User: The target is an HD-GYP domain-containing protein from an unclassified Rhizobium.

Target sequence: MRTHPVQGYRMIASIPGIPKAILDICLHHHEKFDGTGYPHNLGGNDIPYVARIAAICDVYDALSTIRAYKRAWSQAEVIDAMLSSRGHFDPELLKPFVSRMIIGDVIR

Starting minibinder: MSKKKKKKKEKKRELSFLRYLKRLARSMLREFIESGDTSEEAKKFRKSIREFLRIVEEKIAELQ

Modelled complex:
Amino acid sequence: MRTHPVQGYRMIASIPGIPKAILDICLHHHEKFDGTGYPHNLGGNDIPYVARIAAICDVYDALSTIRAYKRAWSQAEVIDAMLSSRGHFDPELLKPFVSRMIIGDVIR
Amino acid sequence: MSKKKKKKKEKKRELSFLRYLKRLARSMLREFIESGDTSEEAKKFRKSIREFLRIVEEKIAELQ
Repeated sequence: MRTHPVQGYRMIASIPGIPKAILDICLHHHEKFDGTGYPHNLGGNDIPYVARIAAICDVYDALSTIRAYKRAWSQAEVIDAMLSSRGHFDPELLKPFVSRMIIGDVIR
Repeated sequence: MSKKKKKKKEKKRELSFLRYLKRLARSMLREFIESGDTSEEAKKFRKSIREFLRIVEEKIAELQ
């Protein structure tokens, strides 16, 4: 079984001066707000704040840039997919993120 | 697998992961820092991400 977050954490932890926030991202950015993620099944605010932010950015970037095997997705389609992924993201971080994207892209 | 081949493979994996983290960190700065989310948390977040980017870019240069 692959444990990318744990491998990534160990790799980065060996670098002198790495901020704690970055270690938290490496280890926990695949945790899900409802506790169904990995590697430690953290839920809610037990997930480090920065890891909750990173999860949103990681998925948004992946959905926005992975088009080789899928039809092109509009920003609206990406946002709809993220909103429809129940329990995945911190709603208090996702809502302002979505609002910023909609307001910033009002002119379509 | 020889020690040289295994070490080269580990170096490639480390480089790939560092480049991924660099892209993610830049995305986080763009989407959350420029948003004006929260001043105190944003300040701490910005400082941490910028320090990380500095460290990662130096490490990538060492490994290349």

Reply: Every structure and effect here is predicted; none comes from a binding measurement.

User: With the starting binder as the reference, what does the swap Met28→Tyr do?

Reply: Predicted affinity decreases sharply. Met28, on the binder's first helix, lies against target Ile25, Ile53, Ala54 and Cys57. With tyrosine, the model cannot place the binder reliably. A rigid, polar-tipped ring probably fits this nonpolar patch poorly, so Met28 stays.

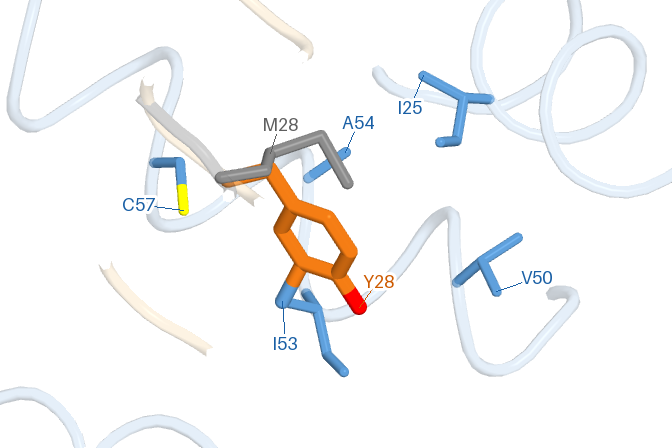
Met28→Tyr with target Ile25, Ile53, Ala54 and Cys57, showing the old side chain in gray, the new in orange and the target's residues in blue. The close-ups each come from a single predicted structure, whose polar contacts are dashed; the text goes by what most predictions agree on, which may be fewer bonds.

User: What about Glu14→Met/Phe17→Tyr?

Reply: Predicted affinity increases, and this candidate becomes the reference. Both first-helix positions keep their target partners: Met11 for position 14, and Gly8, Met11, Ile12 and Cys26 for position 17. Methionine may suit a nonpolar neighbor better than glutamate does, but neither swap can be credited alone.

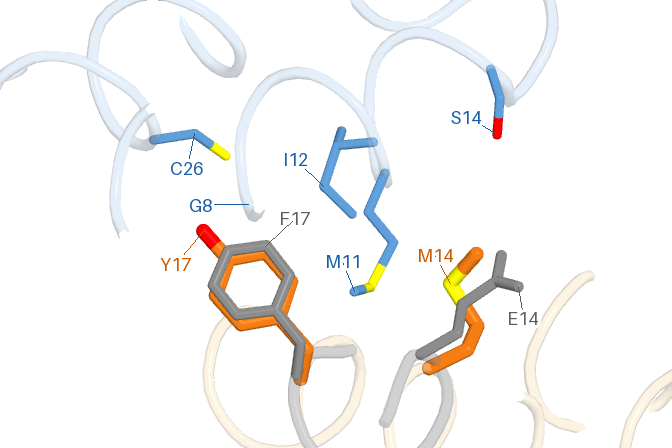
Glu14→Met/Phe17→Tyr with target Gly8, Met11, Ile12 and Cys26.

User: And Glu51→Met?

Reply: Predicted affinity holds steady. Either side chain reaches from the binder's second helix to Pro19 in a target loop, so removing the charge seems to add little. The reference keeps Glu51.

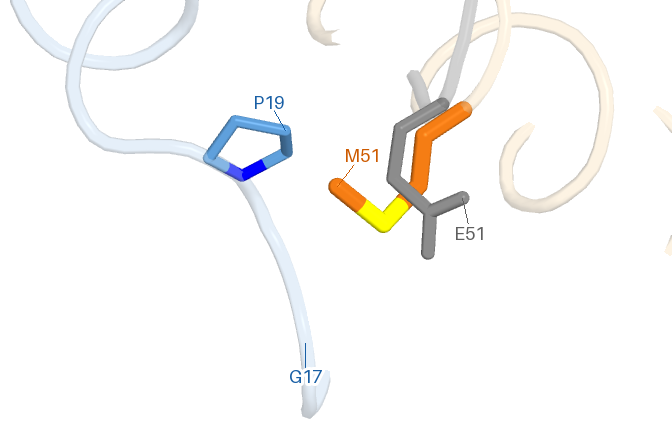
Glu51→Met beside target Gly17 and Pro19.

User: How does Phe32→Glu fare?

Reply: By the model, it is about as likely to bind, and it is not adopted. Phe32 contacts target Ile53, Cys57 and Phe97, whereas glutamate only grazes Tyr49 and Ile53. Binder Glu31 trades a backbone hydrogen bond to target Arg100 for a salt bridge, which may offset the lost packing.

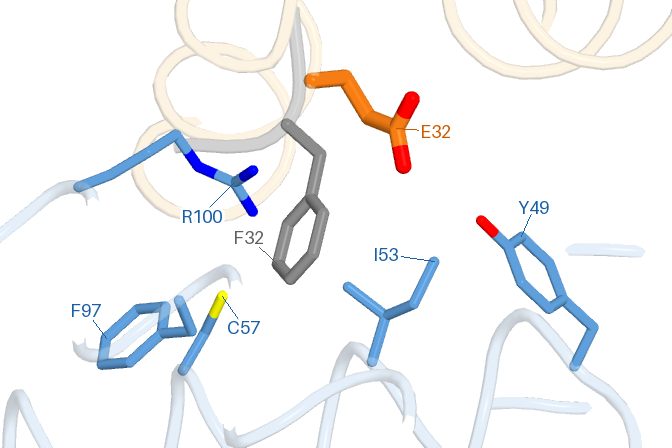
Phe32→Glu with target Tyr49, Ile53, Cys57, Phe97 and Arg100.

User: What happens with Leu24→Arg?

Reply: Predicted affinity decreases steeply, so Leu24 stays. Leucine rests against target Cys57 and Asp58. Arginine forms a salt bridge with Asp58 but leaves Cys57, and binder Tyr20 loses its hydrogen bonds to target His29 and Asp58. The new charge pair apparently costs more in neighboring interactions than it supplies.

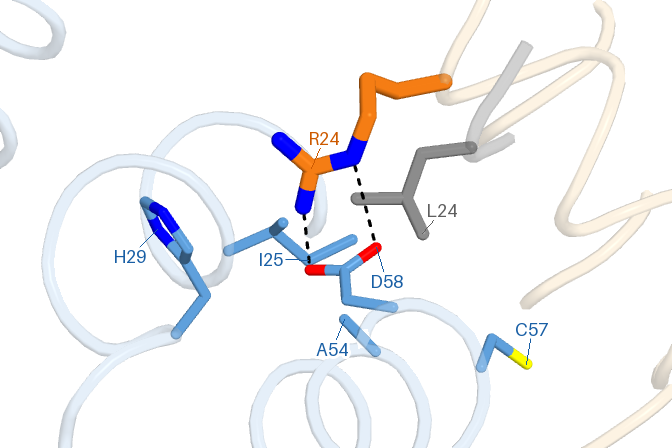
Leu24→Arg with target His29, Cys57 and Asp58.

User: What does Arg13→Lys/Glu31→Asn do?

Reply: It leaves predicted affinity essentially unchanged, and the reference stands. Lysine meets target Met11 more fully than arginine did. Asparagine gives up target Cys57 but retains Phe97, Met101 and the backbone hydrogen bond to Arg100.

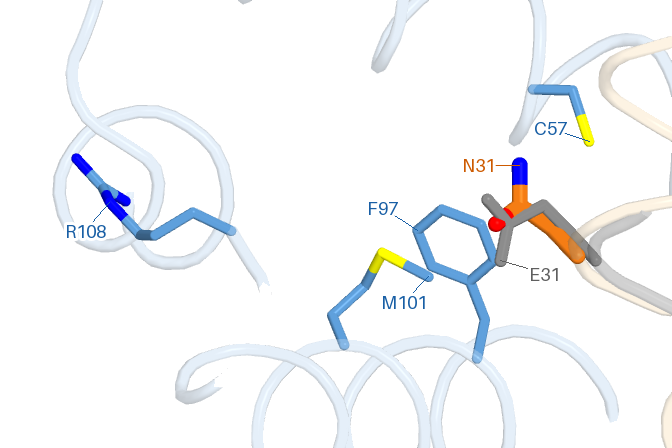
Glu31→Asn with target Cys57, Phe97 and Met101.

User: How about Met28→Trp?

Reply: The model makes this candidate less likely to bind, and it is set aside. Tryptophan keeps target Ile25 and Ala54 and hydrogen-bonds to Asp58, but loses Ile53 and Cys57. Binder Tyr20 again loses its hydrogen bonds. As with tyrosine, the ring may be too bulky for the helix to seat properly.

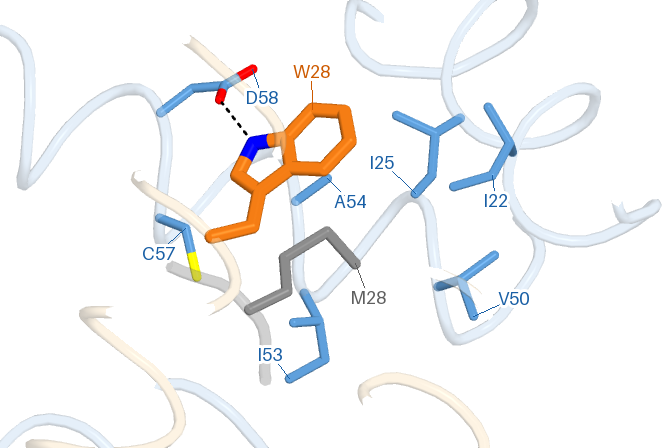
Met28→Trp with target Ile25, Ile53, Ala54, Cys57 and Asp58.

User: And Leu21→Met?

Reply: Predicted affinity increases, making this the new reference. Leucine touches target Ile12 and Cys26. Methionine keeps Cys26, while binder Phe52 on the second helix picks up Ile12. The unbranched, flexible side chain may let the two helices share this nonpolar surface more comfortably.

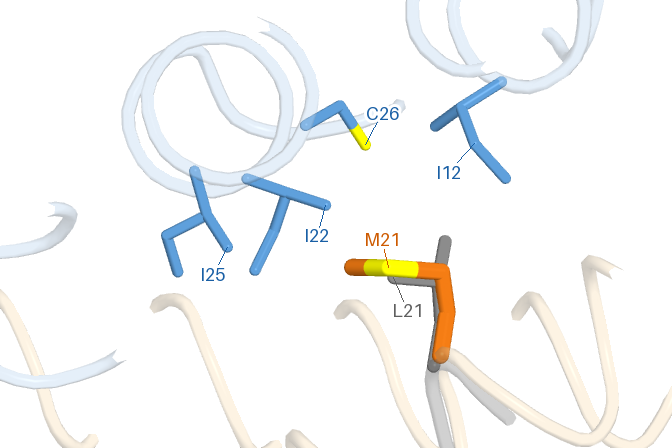
Leu21→Met with target Ile12, Ile22, Ile25 and Cys26.

User: What comes of Ser48→Asp?

Reply: There is no real change in predicted affinity, so Ser48 remains. Aspartate keeps serine's contact with target Pro19 and adds Ala21, but neither side chain offers its charge a partner.

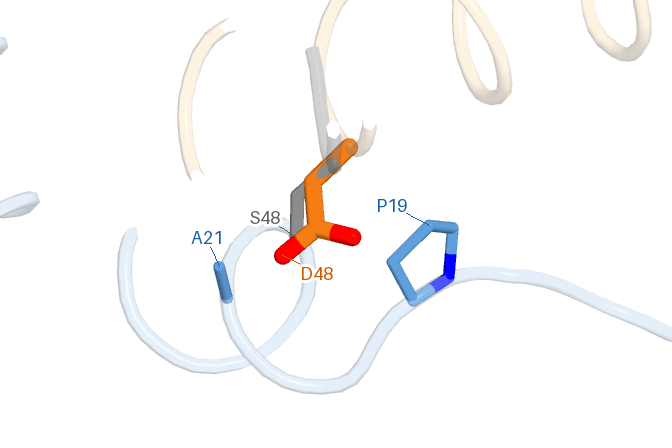
Ser48→Asp beside target Pro19 and Ala21.

User: What about Glu31→Gln/Phe52→Arg/Ile55→Glu?

Reply: This candidate is far less likely to bind, by the model, and is dropped. In the reference, Glu31 touches target Phe97, Phe52 covers target Ile12, Ile18 and Ile22, and Ile55 meets target Gly17 and Ile18. After the swaps, no dependable binding arrangement emerges. Charges on that nonpolar surface are a plausible cause, though these swaps come together.

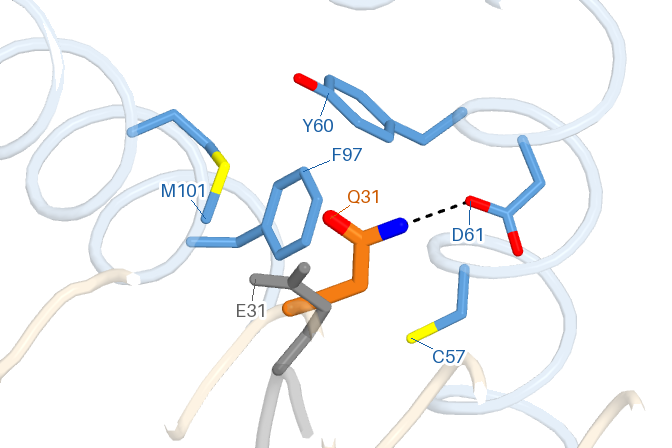
Glu31→Gln with target Cys57, Tyr60, Asp61 and Phe97.

User: How does Ser27→Ile/Lys59→Ile do?

Reply: Predicted affinity decreases, and the reference keeps both residues. Ser27 hydrogen-bonds to target Asp61, while isoleucine can only lean against Asp61 and Cys57. Position 59 touches target Ile15 either way. Losing serine's bond may matter, even though binder Arg23 gains a salt bridge to Asp61, but the pair hides each swap's share.

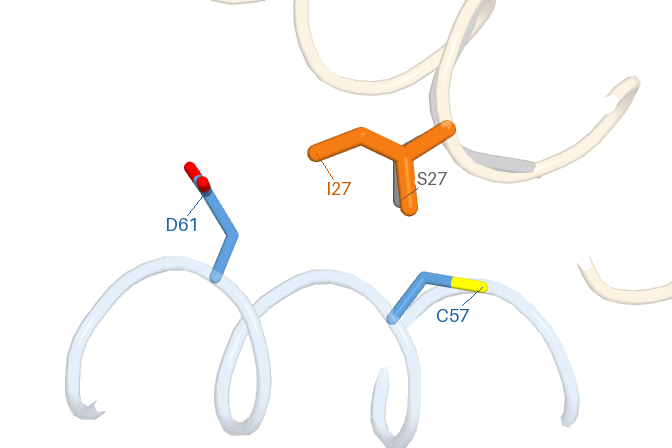
Ser27→Ile beside target Cys57 and Asp61.

User: And Glu31→Asp/Glu41→Ser/Glu51→Tyr?

Reply: A large decrease in predicted affinity rules it out. Asp31 keeps target Phe97 and adds Met101, and Tyr51 stays on target Pro19, but Ser41 loses glutamate's contact with target Tyr49. Binder Ile55 and Lys59 also part from target Gly17 and Ile15, respectively. The second helix seems to loosen, with no single swap clearly responsible.

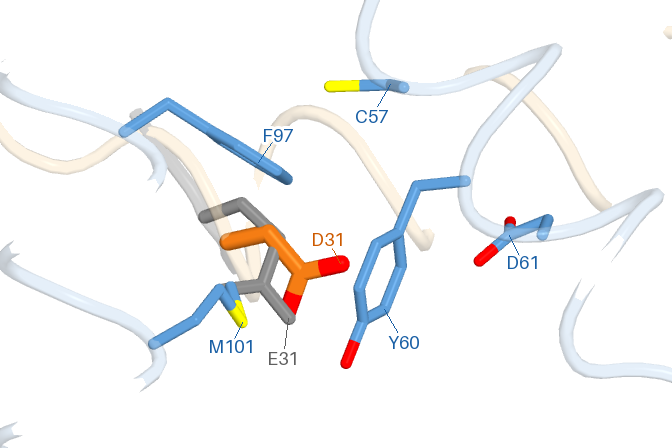
Glu31→Asp with target Cys57, Asp61, Phe97 and Met101.

User: What does Phe32→Leu/Ser48→Phe do?

Reply: It is less likely to bind, by the model, and is not carried forward. Leu32 only brushes target Tyr49 and Ile53, where phenylalanine sat against Ile53. Phe48 adds target Ala21 to Pro19, while binder Glu51 loses Pro19. The new ring may crowd that loop, but its effect is not isolated.

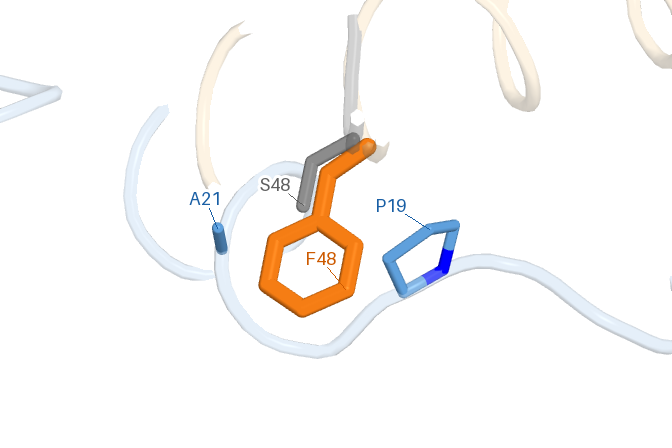
Ser48→Phe beside target Pro19 and Ala21.

User: What about Glu31→Gln alone?

Reply: Predicted affinity stays about level, so the reference is unchanged. Glutamine keeps target Phe97 and adds Cys57. Its tolerance here suggests that the earlier triple containing it suffered from Phe52→Arg, Ile55→Glu or both.

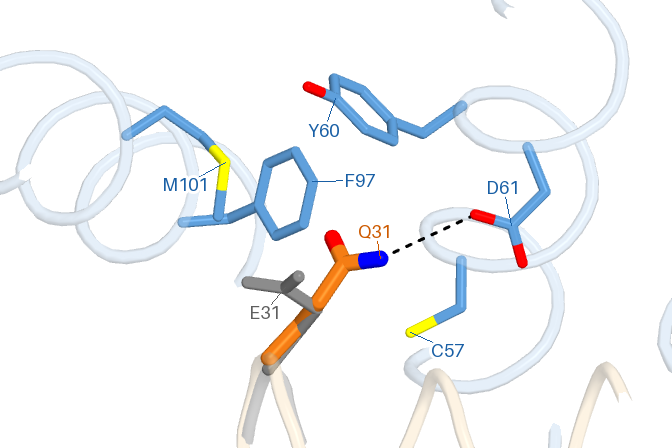
Glu31→Gln with target Cys57, Phe97 and Met101.

User: How about Phe45→Leu?

Reply: The model finds it about equally likely to bind, and Phe45 stays. Both side chains meet target Val50, so this second-helix contact does not seem to need a ring.

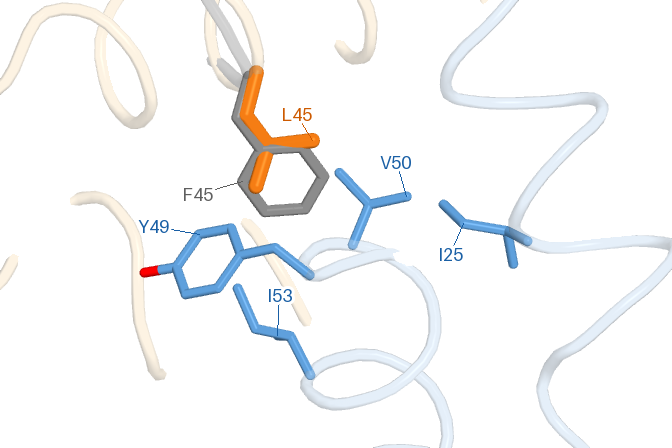
Phe45→Leu with target Tyr49, Val50 and Ile53.

User: What happens with Tyr17→Phe/Leu24→Arg/Glu31→Leu?

Reply: Predicted affinity decreases, and none of these swaps is kept. Phe17 loses target Thr3 and Cys26, and Leu31 moves from target Phe97 to Cys57 and Tyr60. Arg24 again pairs with target Asp58 as binder Tyr20 loses its hydrogen bonds. That echo of the single swap makes arginine the main suspect.

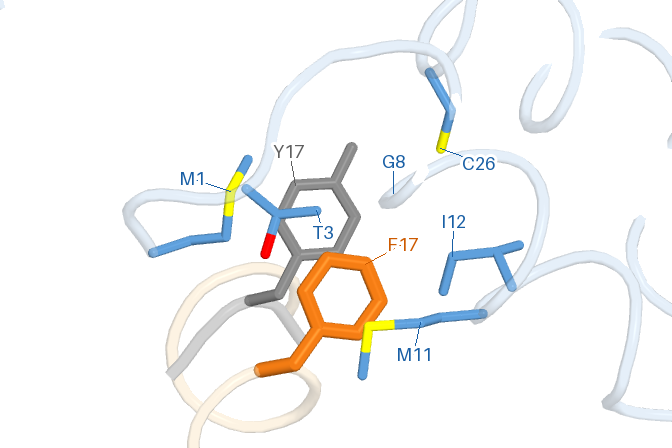
Tyr17→Phe with target Thr3, Gly8, Met11, Ile12 and Cys26.

User: And Met28→Val?

Reply: By the model, this candidate is more likely to bind, and it takes over as the reference. Valine keeps target Ala54 and Cys57 while giving up Ile25 and Ile53. Elsewhere, binder Leu24 gains target His29, and binder Phe45 gains target Ala21. A compact side chain may let the binder settle closer, consistent with the losses from both rings here.

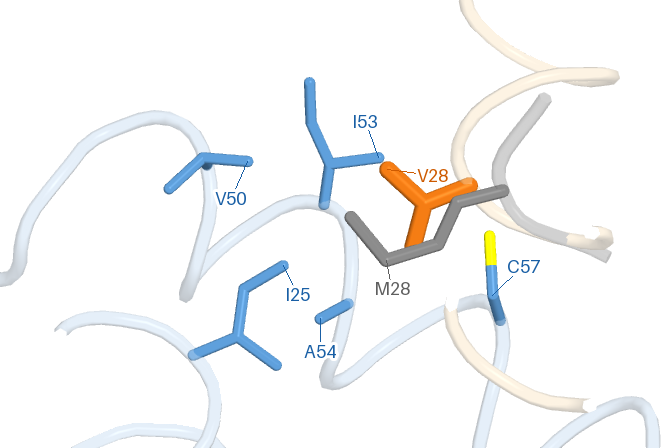
Met28→Val with target Ile25, Ile53, Ala54 and Cys57.

User: What does Glu31→Gln/Phe32→Leu/Phe45→Leu do?

Reply: Predicted affinity increases, and all three swaps enter the reference. Gln31 replaces a salt bridge to target Arg100 with a hydrogen bond, keeps Phe97 and trades Ile53 for Cys57. Leu32 retains target Ile53 but leaves Tyr49, and Leu45 retains target Tyr49 and Val50 but leaves Ala21. Binder Val28 now reaches target Ile53.

Earlier, Gln31 and Leu45 were each neutral, and Leu32 belonged to a losing pair. The smaller side chains may fit better alongside Val28, but the gain belongs to the combination.

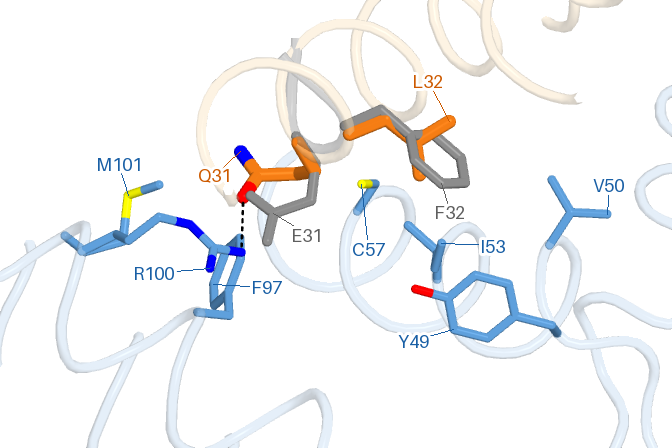
Glu31→Gln/Phe32→Leu with target Tyr49, Ile53, Cys57, Phe97 and Arg100.

User: How does Ser35→Asp fare?

Reply: Predicted affinity hardly moves, so Ser35 stays. Serine skims target Arg100, and aspartate skims Arg100 and Tyr49. Opposite charges lie near each other without forming a salt bridge.

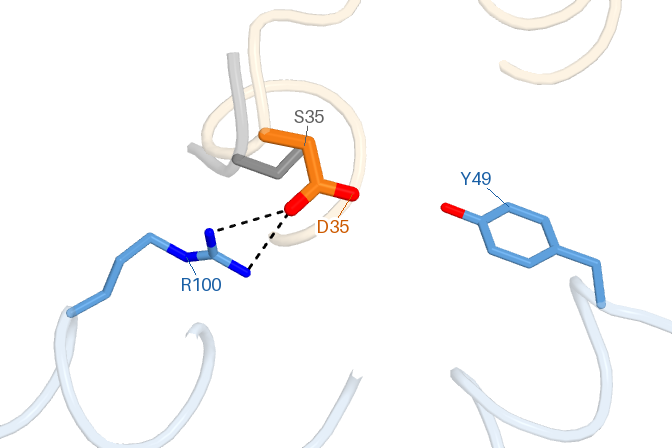
Ser35→Asp beside target Tyr49 and Arg100.

User: Which design is best overall?

Reply: The current reference, whose predicted affinity is far above the start's and whose interface is modelled with confidence. It carries Glu14→Met/Phe17→Tyr/Leu21→Met/Met28→Val/Glu31→Gln/Phe32→Leu/Phe45→Leu.

Final sequence: MSKKKKKKKEKKRMLSYLRYMKRLARSVLRQLIESGDTSEEAKKLRKSIREFLRIVEEKIAELQ

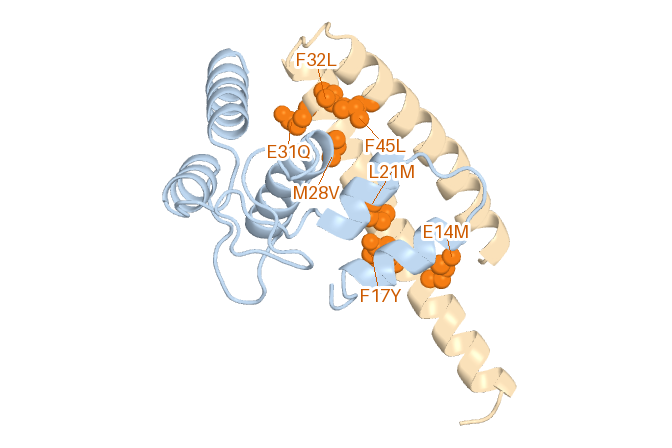
The final complex, with the target pale blue, the binder pale orange and side chains that differ from the start as orange spheres.

User: What does this target want from a binder?

Reply: The predictions favor a well-fitted nonpolar face with a few hydrogen bonds. On the binder's first helix, Met14, Tyr17 and Met21 cover the target surface around Met11, Ile12 and Cys26. Leucine at 24 and a small nonpolar residue at 28 suit target Ala54 and Cys57. The hydrogen bonds worth preserving appear to be binder Tyr20 to target His29 and Asp58, and binder Ser27 to target Asp61.

On the second helix, the predictions favor keeping Phe52 and Ile55 nonpolar near the target's Gly17, Ile18 and Ile22. Binder positions 31, 32 and 45 tolerate some change, and do best as glutamine, leucine and leucine together with Val28.

They argue against aromatic rings at 28, arginine at 24, and charging 52 and 55 together. In these models, an added salt bridge or extra contact is a poor trade when it disturbs the neighboring fit.